Researcher: The target is a DNA helicase Pif1-like 2B domain-containing protein from Araneus ventricosus: MIPATLIEYRSFDTVVDADEAVNLPPEFLKSLDRAALPTHRLTLKTGCPIILLRNLYPTKLCNGTRLYVRKTLSIVIETTILTGKGKGETVVIPQIPLMPMDLPFNFKRLQLLVRLAFPITINKS

The starting binder is this nanobody: DVQLVESGGGLVQAGGSLRVSCAASGRTFDDRVMGWFRQAPGKEREFVAAIIVITGSTYYADSVKGRFTISRDSAKNTVYLQMNSLKPEDTAVYYCAAQYLAGPVTVNRDGSYSYWGQGTQVTVSS

Predicted starting complex, target first:
């Protein structure tokens, strides 16, 4: 069967400090909406452009690097680099742990460190 | 730790076929990318083929497209490279390589792979 046109990747969040766990309920963490934080519910499909939110590999996979989603699977995405020195290369990206440094509390989010790139309204999708 | 053992190398006449195998140990087989590289005497090691085990997606060097097929058998934790229409230029030591998907992997670059076998010799006579 062809994979569905849309696949949702949900993050897994863990609280770093056990003493803070009661003040950081899962619903609160899931609701966080910040530009540099990958979303809890990330919906992707084959063909969509995405943008890296972190430096993952020097020179080729930097914060802001644009990629094209080639294939969506349950725990990884297959991509083609669209910009920069790695342009044209095929890269497989898994969910990766991230600890945001710009919040007054600590937690780890396991997610694809990307966001959808919608620089222009998609009128024909 | 991952250990990779290649087998199936040998001598074959031009135009013939040969299958090499790479048995992998260690953690689960499905969470890695497996690749084949080859090195002829006096030449740099070059990419041959790769498979993303969990997706089944395959990648080939232009020099082997249409002649070589990489496949996997997850029950045996083994990757195969079926080599058809062999040419003397295919003579090399063939290395199996593996990389866990803990971060991004560029499938056709040998620097993306942390684990390597000792290689198996393939010799194609004219």
């Amino acid at each position: 069967m062809i994979p569905a046109t849309l696949i949702e990747y949900r993050s897994f969040d863990t609280v770093v400090d056990a003493d803070e766990a009661v003040n950081l309920p899962p619903e609160f963490l899931k609701s966080l909406d910040r530009a540099a934080l990958p979303t809890h519910r990330l919906t992707l499909k084959t063909g969509c452009p995405i943008i890296l939110l972190r430096n993952l590999y020097p020179t080729k996979l930097c914060n802001g690097t644009r990629l094209y989603v080639r294939k969506t699977l349950s725990i990884v995405i297959e991509t083609t680099i669209l910009t920069g020195k790695g342009k044209g290369e095929t890269v497989v990206i898994p969910q990766i742990p991230l600890m945001p440094m710009d919040l007054p509390f600590n937690f780890k989010r396991l997610q694809l460190l990307v966001r959808l790139a919608f620089p222009i309204t998609i009128n024909k999708s | 730790d991952v250990q990779l053992v290649e087998s199936g190398g040998g001598l074959v006449q031009a135009g013939g076929s040969l299958r090499v195998s790479c048995a992998a140990s260690g953690r689960t087989f499905d969470d890695r990318v497996m690749g084949w590289f080859r090195q002829a005497p006096g030449k740099e090691r070059e990419f041959v083929a790769a498979i993303i085990v969990i997706t089944g997606s395959t990648y080939y060097a232009d020099s082997v497209k249409g002649r070589f097929t990489i496949s996997r058998d997850s029950a045996k934790n083994t990757v195969y490279l079926q080599m058809n229409s062999l040419k003397p230029e295919d003579t090399a030591v063939y290395y199996c390589a593996a990389q866990y998907l803990a971060g991004p992997v560029t499938v056709n670059r040998d620097g993306s792979y942390s684990y390597w076998g000792q290689g198996t010799q393939v010799t194609v006579s004219s």

How does it sit?

Modeller: It engages through CDR2 and CDR3, with residues numbered sequentially along each chain. In CDR2, Ile52 rests against target Glu78 and Val92, and Ile54 against target Ile75. Ser57 and Tyr59 hydrogen-bond to target Glu78. In CDR3, Leu101 meets target Val92 and Pro94, Pro104 meets target Leu56 and Leu61, and Val105 pairs its backbone with that of target Val92. All structures and binding effects here are computed, not measured.

Researcher: With that as the baseline, what about Ser57→Gly/Tyr59→Phe? Both original residues bond to target Glu78, and the tyrosine also contacts target Thr90.

Modeller: This candidate is predicted to impair binding severely, and it has no reliable placement. Both mutations remove a hydroxyl, so the likely cost is leaving the target carboxylate without those donors.

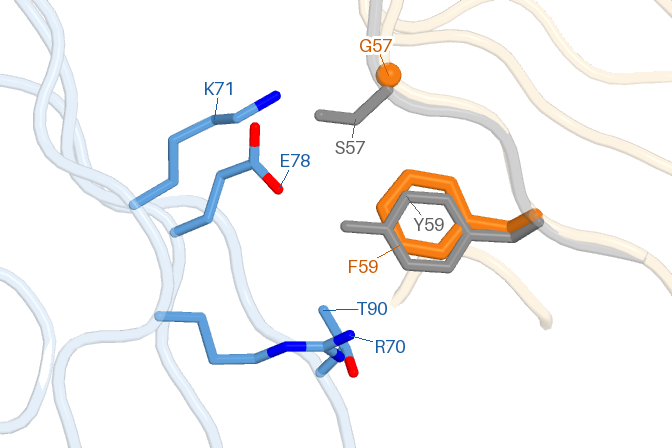
Ser57→Gly/Tyr59→Phe on the baseline pose near target Glu78 and Thr90, with old side chains gray, new ones orange and target residues blue. Only one of the repeated predictions is pictured each time, with dashes for its possible hydrogen bonds; only those that persist from model to model count as bonds in the text.

Researcher: And Ile52→Leu/Ser57→Pro? The isoleucine touches target Glu78 and Val92, and the serine bonds to that glutamate.

Modeller: The predicted effect is strongly negative, with the new contacts uncertain. Leucine branches differently, while proline removes a donor and constrains the backbone; either could disturb CDR2.

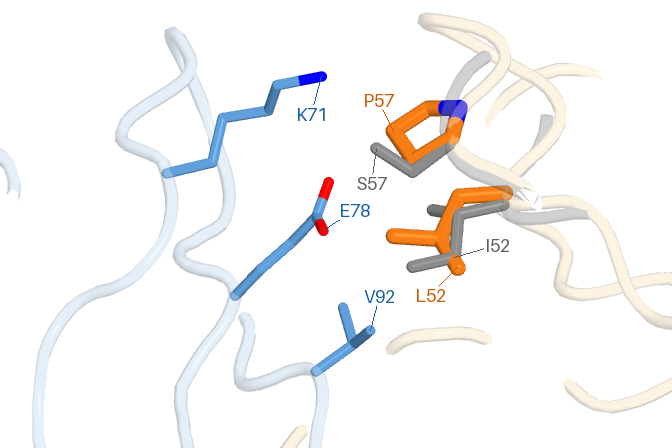
Ile52→Leu/Ser57→Pro on the baseline pose, beside target Lys71, Glu78 and Val92.

Researcher: Pro104→Leu/Val107→Arg changes the proline against target Leu56 and Leu61, and a valine grazing target Thr90 and Val92. What happens?

Modeller: It is predicted to destabilize the complex greatly. No dependable arrangement emerges, perhaps because the larger side chains crowd CDR3 away from the target strand.

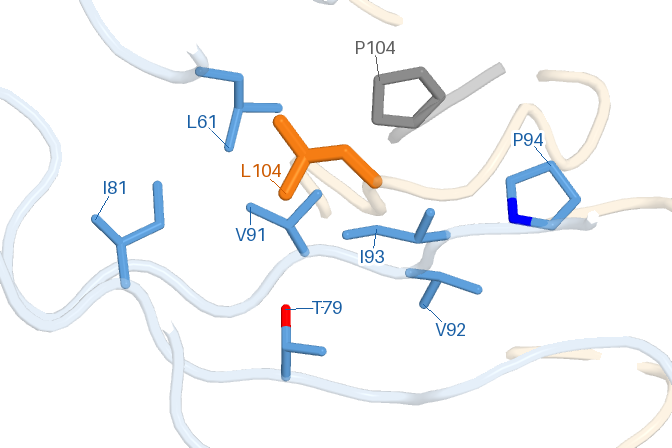
Pro104→Leu on the baseline pose, near target Leu61, Val91 and Ile93.

Researcher: How about Ile52→Tyr/Thr106→Asn? Ile52 lies against target Glu78 and Val92, while Thr106 only skims target Glu89, Thr90 and Val91.

Modeller: This is predicted to impair binding sharply, leaving the geometry unresolved. An aromatic ring may not fit the isoleucine's space, though the asparagine could contribute.

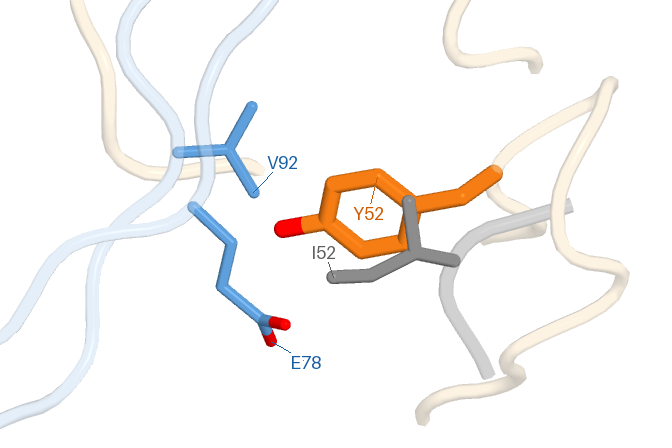
Ile52→Tyr beside target Glu78 and Val92.

Researcher: Ser57→Arg/Pro104→Ile replaces a donor to target Glu78 and the proline on target Leu56 and Leu61. How does it fare?

Modeller: The predicted effect is very negative, and the pose is uncertain. Arginine could complement glutamate in principle, but it may be too long here, or isoleucine too bulky.

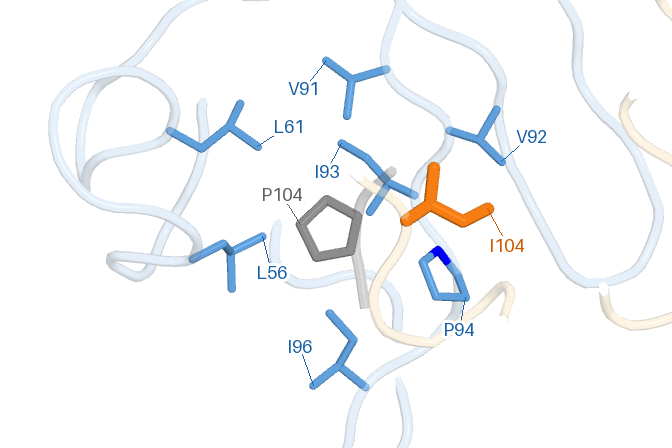
Pro104→Ile on the baseline pose, near target Leu56, Leu61 and Ile93.

Researcher: Pro104→Asp/Arg109→Asn alters that same proline and an arginine close to the positive target Lys60. What follows?

Modeller: The pair is predicted to destabilize the complex heavily, with no trustworthy contacts to inspect. Putting a carboxylate among leucines plausibly costs more than easing the repulsion saves.

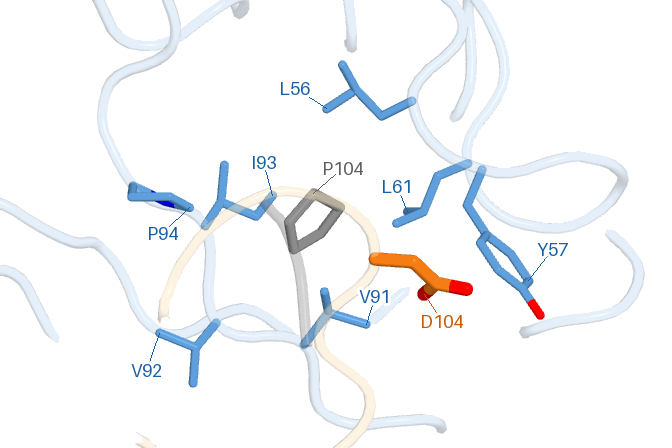
Pro104→Asp on the baseline pose, near target Leu56, Tyr57 and Leu61.

Researcher: What of Gly103→Tyr/Pro104→Ala? The glycine brushes target Val92, Pro94 and Ile96, next to the proline on the target leucines.

Modeller: This candidate is predicted to improve binding and becomes the baseline. Ala104 keeps contact with target Leu56, Tyr103 only grazes target Val92 and Pro94, and Arg109 now rests against target Glu89. A small, less constrained residue at 104 may let the loop settle, but neither mutation is isolated.

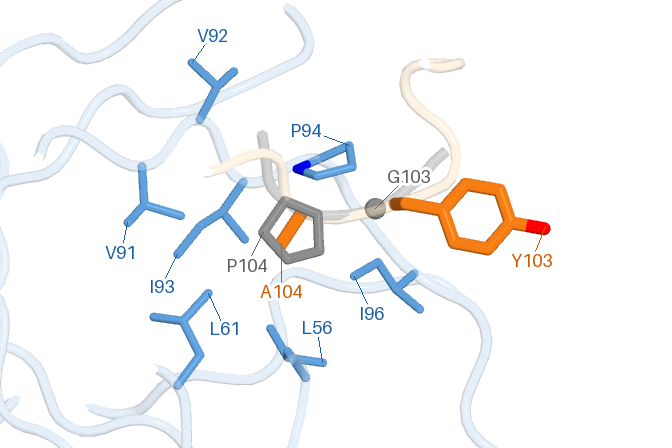
Gly103→Tyr/Pro104→Ala among target Leu56, Leu61, Val92 and Pro94.

Researcher: From there, Tyr59→Phe/Val107→Thr? Tyr59 bonds to target Glu78, both residues contact target Thr90, and Val107 pairs with that threonine's backbone.

Modeller: The predicted effect is large and negative, and no clear binding mode remains. Phenylalanine cannot donate the hydrogen bond, and threonine makes a nonpolar contact more polar; either might matter.

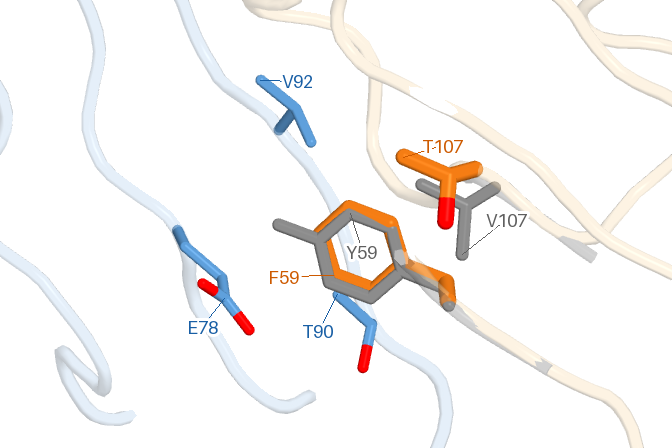
Tyr59→Phe/Val107→Thr on the baseline pose, beside target Glu78, Thr90 and Val92.

Researcher: And Ile52→Ser/Arg109→Ser? Here Ile52 sits on target Val92, and Arg109 against target Lys60 and Glu89.

Modeller: Together they are predicted to impair binding greatly. The placement is unreliable, but serine is probably too short to preserve either residue's packing.

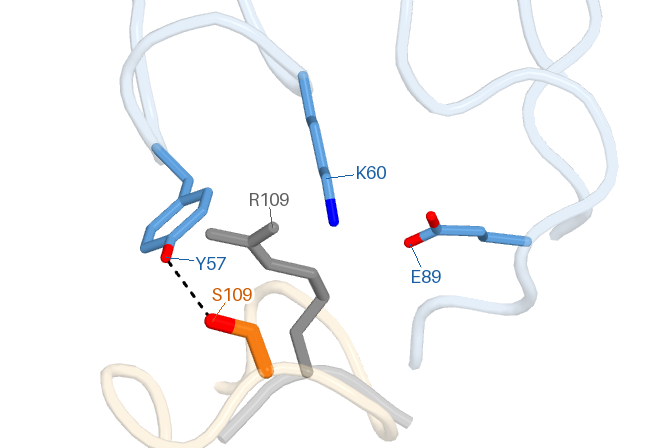
Arg109→Ser near target Tyr57, Lys60 and Glu89.

Researcher: Thr55→Met/Val107→Phe changes the threonine touching target Leu73 and the valine paired with target Thr90. What is the result?

Modeller: It is predicted to destabilize the complex substantially, without a settled pose. Both side chains grow, and a ring at 107 might pry the paired backbones apart.

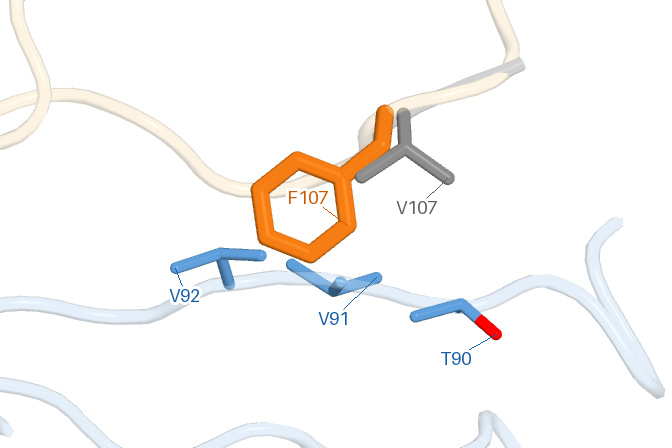
Val107→Phe on the baseline pose, along target Thr90, Val91 and Val92.

Researcher: What about Ile54→Phe/Ser57→Leu? Ile54 contacts target Ile75, while Ser57 in this baseline lightly touches target Lys71 and Leu73.

Modeller: The predicted effect is strongly negative. The new contacts cannot be read reliably, though added bulk may keep CDR2 from seating.

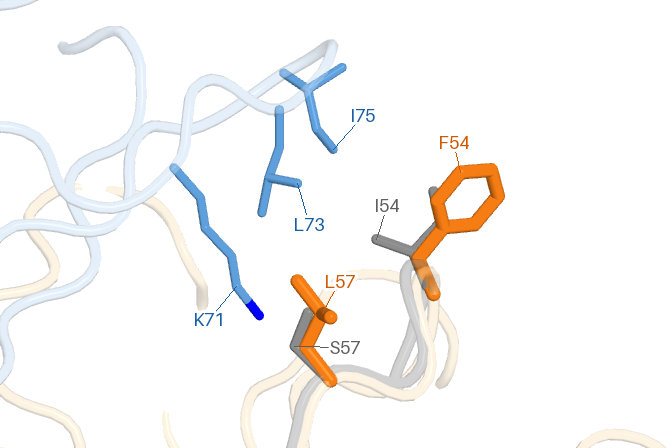
Ile54→Phe/Ser57→Leu on the baseline pose, near target Lys71, Leu73 and Ile75.

Researcher: And Ile52→Leu/Ser112→Gly, where the isoleucine meets target Val92 and the serine just reaches target Tyr57?

Modeller: This is predicted to impair binding severely, with the orientation in doubt. Leucine, tyrosine and serine at 52 all accompany large losses, suggesting that isoleucine's shape matters, although each comes with another mutation.

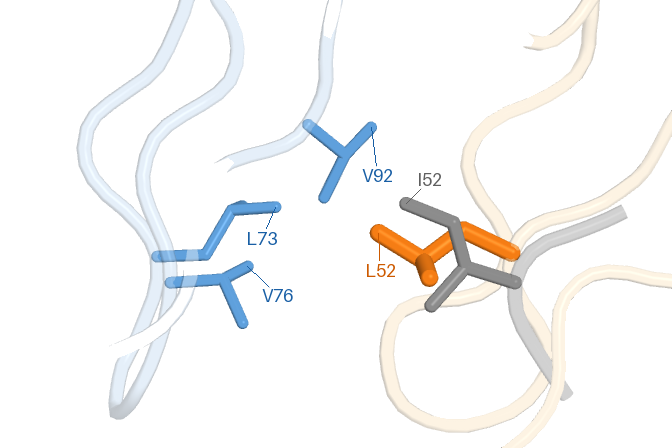
Ile52→Leu beside target Leu73, Val76 and Val92.

Researcher: How does Tyr103→Arg/Asn108→Gln do? The tyrosine grazes target Val92 and Pro94, and the asparagine grazes target Glu89.

Modeller: It is predicted to stabilize the complex, and both mutations enter the baseline. Gln108 hydrogen-bonds to the backbone and side chain of target Thr90, and Leu101 regains contact with target Val92. Arg103 makes only glancing contacts. Glutamine's extra reach is a plausible explanation, though the two effects are not separated.

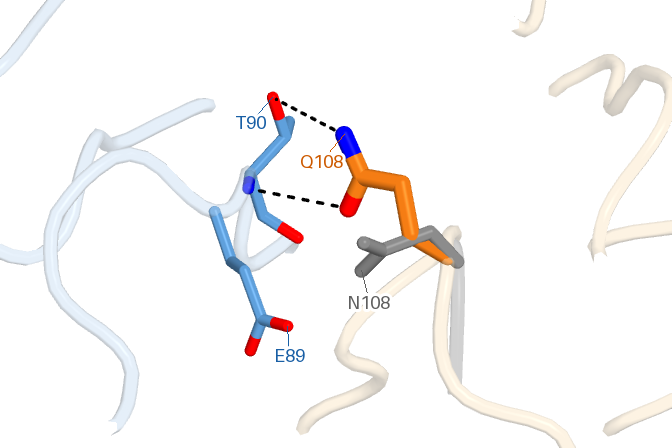
Asn108→Gln beside target Glu89 and Thr90.

Researcher: What about Val105→Ser/Gly111→Ile? Their backbones hydrogen-bond to target Val92 and Tyr57, respectively.

Modeller: The predicted effect is heavily negative, and the binder cannot be placed with confidence. Side chains can influence backbone bonds: valine favors an extended strand, and glycine permits turns that isoleucine resists. Either preference may matter here.

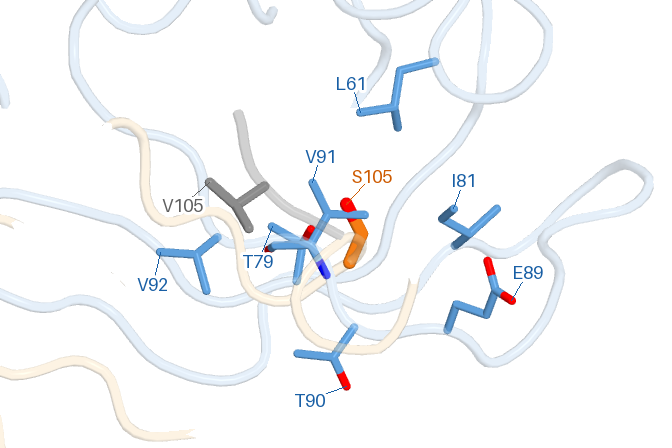
Val105→Ser on the baseline pose, near target Thr90, Val91 and Val92.

Researcher: And Ala104→Leu/Arg109→Glu? Ala104 now touches target Ile93, while Arg109 forms a salt bridge with target Glu89 near target Lys60.

Modeller: This candidate is predicted to impair binding, though less drastically. Leu104 contacts target Leu56, Leu61 and Val91. Glu109 bridges to target Lys60 but sits near the negative target Glu89, trading one repulsion for another. Ile54 loses its packing with target Ile75, and Thr106 with target Glu89, so the local gains may shift the wider interface.

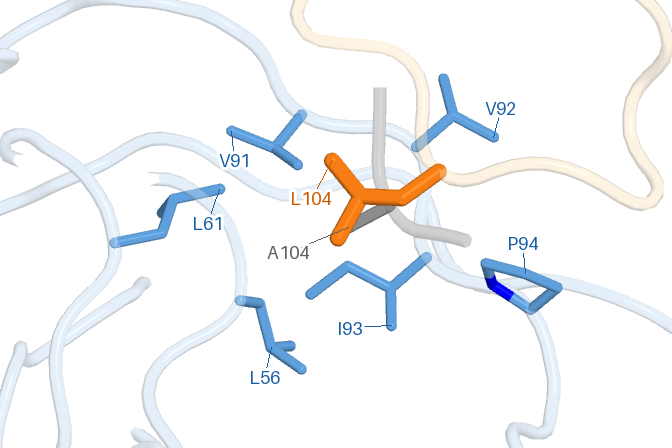
Ala104→Leu among target Leu56, Leu61, Val91 and Ile93.

Researcher: What does Tyr59→Lys/Arg103→Tyr do? Tyr59 bonds to target Glu78 and lies against it and target Thr90; Arg103 skims target Tyr57, Val92, Pro94 and Ile96.

Modeller: The predicted effect is positive, making this the baseline. Lys59 forms a salt bridge with target Glu78 and still contacts target Thr90, while Tyr103 rests on target Pro58. Thr106, Arg109 and Ser112 gain contacts with target Thr59, and Arg109 leaves target Lys60 and loses its packing against target Glu89. Lysine may suit 59 because, unlike phenylalanine, it still offers the carboxylate a partner, but Tyr103 could share the credit.

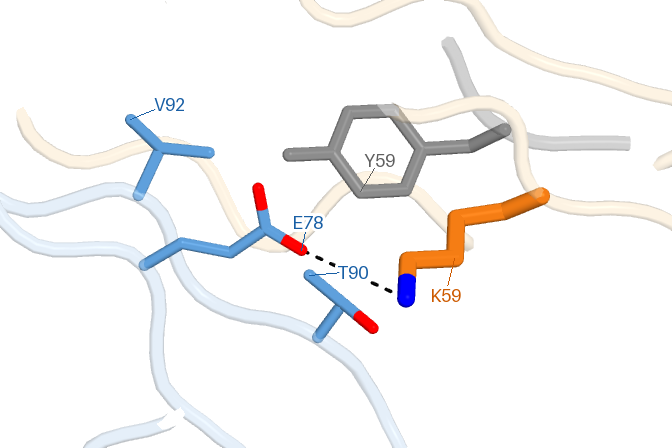
Tyr59→Lys beside target Glu78, Thr90 and Val92.

Researcher: And Ala104→Thr/Ser112→Arg? The alanine sits against target Leu56 and Ile93, and the serine touches and bonds to target Thr59.

Modeller: They are predicted to destabilize the complex greatly, leaving no well-defined pose. A branched, polar threonine may fit poorly in the nonpolar site, and arginine may overshoot serine's short hydrogen bond.

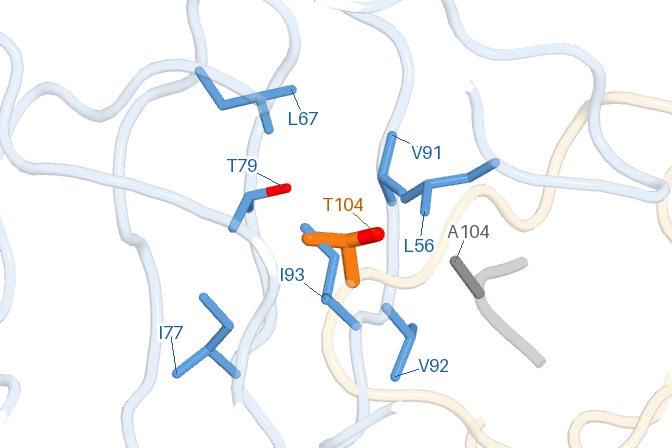
Ala104→Thr on the baseline pose, near target Leu56, Val91 and Ile93.

Researcher: How about Ile52→Leu/Val105→Ser? Ile52 contacts target Glu78 and Val92, and Val105 pairs with the latter's backbone.

Modeller: This is predicted to impair binding sharply, and the contacts are indeterminate. Both mutations appear in other unfavorable candidates, and together they may loosen both loops' hold on target Val92.

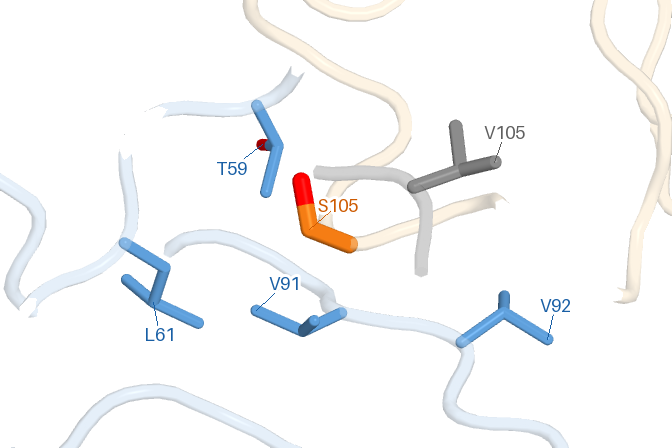
Val105→Ser on the baseline pose, near target Leu61, Val91 and Val92.

Researcher: Which design ranks highest overall?

Modeller: The one carrying Tyr59→Lys/Gly103→Tyr/Pro104→Ala/Asn108→Gln, which is predicted to improve binding greatly over the start and has a confidently modelled interface. Its sequence is: DVQLVESGGGLVQAGGSLRVSCAASGRTFDDRVMGWFRQAPGKEREFVAAIIVITGSTKYADSVKGRFTISRDSAKNTVYLQMNSLKPEDTAVYYCAAQYLAYAVTVQRDGSYSYWGQGTQVTVSS

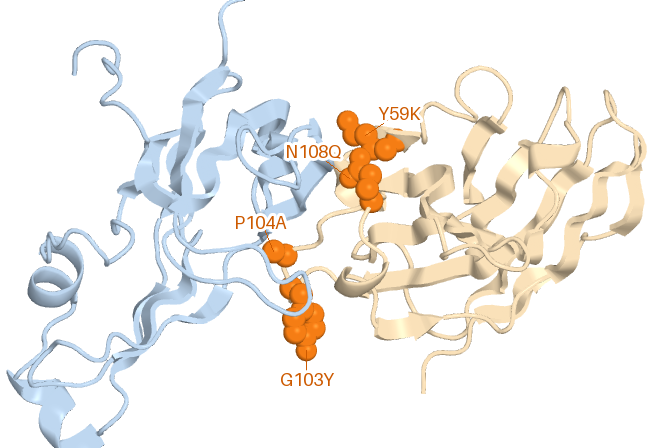
The whole final complex, with the target pale blue, the binder pale orange and side chains that differ from the start as orange spheres.

Researcher: What does this target want from a binder?

Modeller: In CDR2, the predictions favor polar partners around target Glu78: lysine at 59 and small hydroxyl side chains at 55 and 57. Beside them, Ile52 covers target Val92, and Ile54 covers target Leu73 and Ile75.

In CDR3, they favor valines at 105 and 107, whose backbones pair with target Val92 and Thr90, and a small alanine at 104 against target Leu56 and Ile93. Gln108 reaches the backbone of target Thr90, Arg109 bridges to target Glu89, and Thr106 and Ser112 bond to target Thr59. Leu101 and Tyr103 add packing against target Val92 and Pro58.

Because mutations come in pairs, these individual preferences are inferences. The predictions argue against removing donors to target Glu78, reshaping Ile52, putting bulk or charge at 104, and replacing the valines along the paired strand.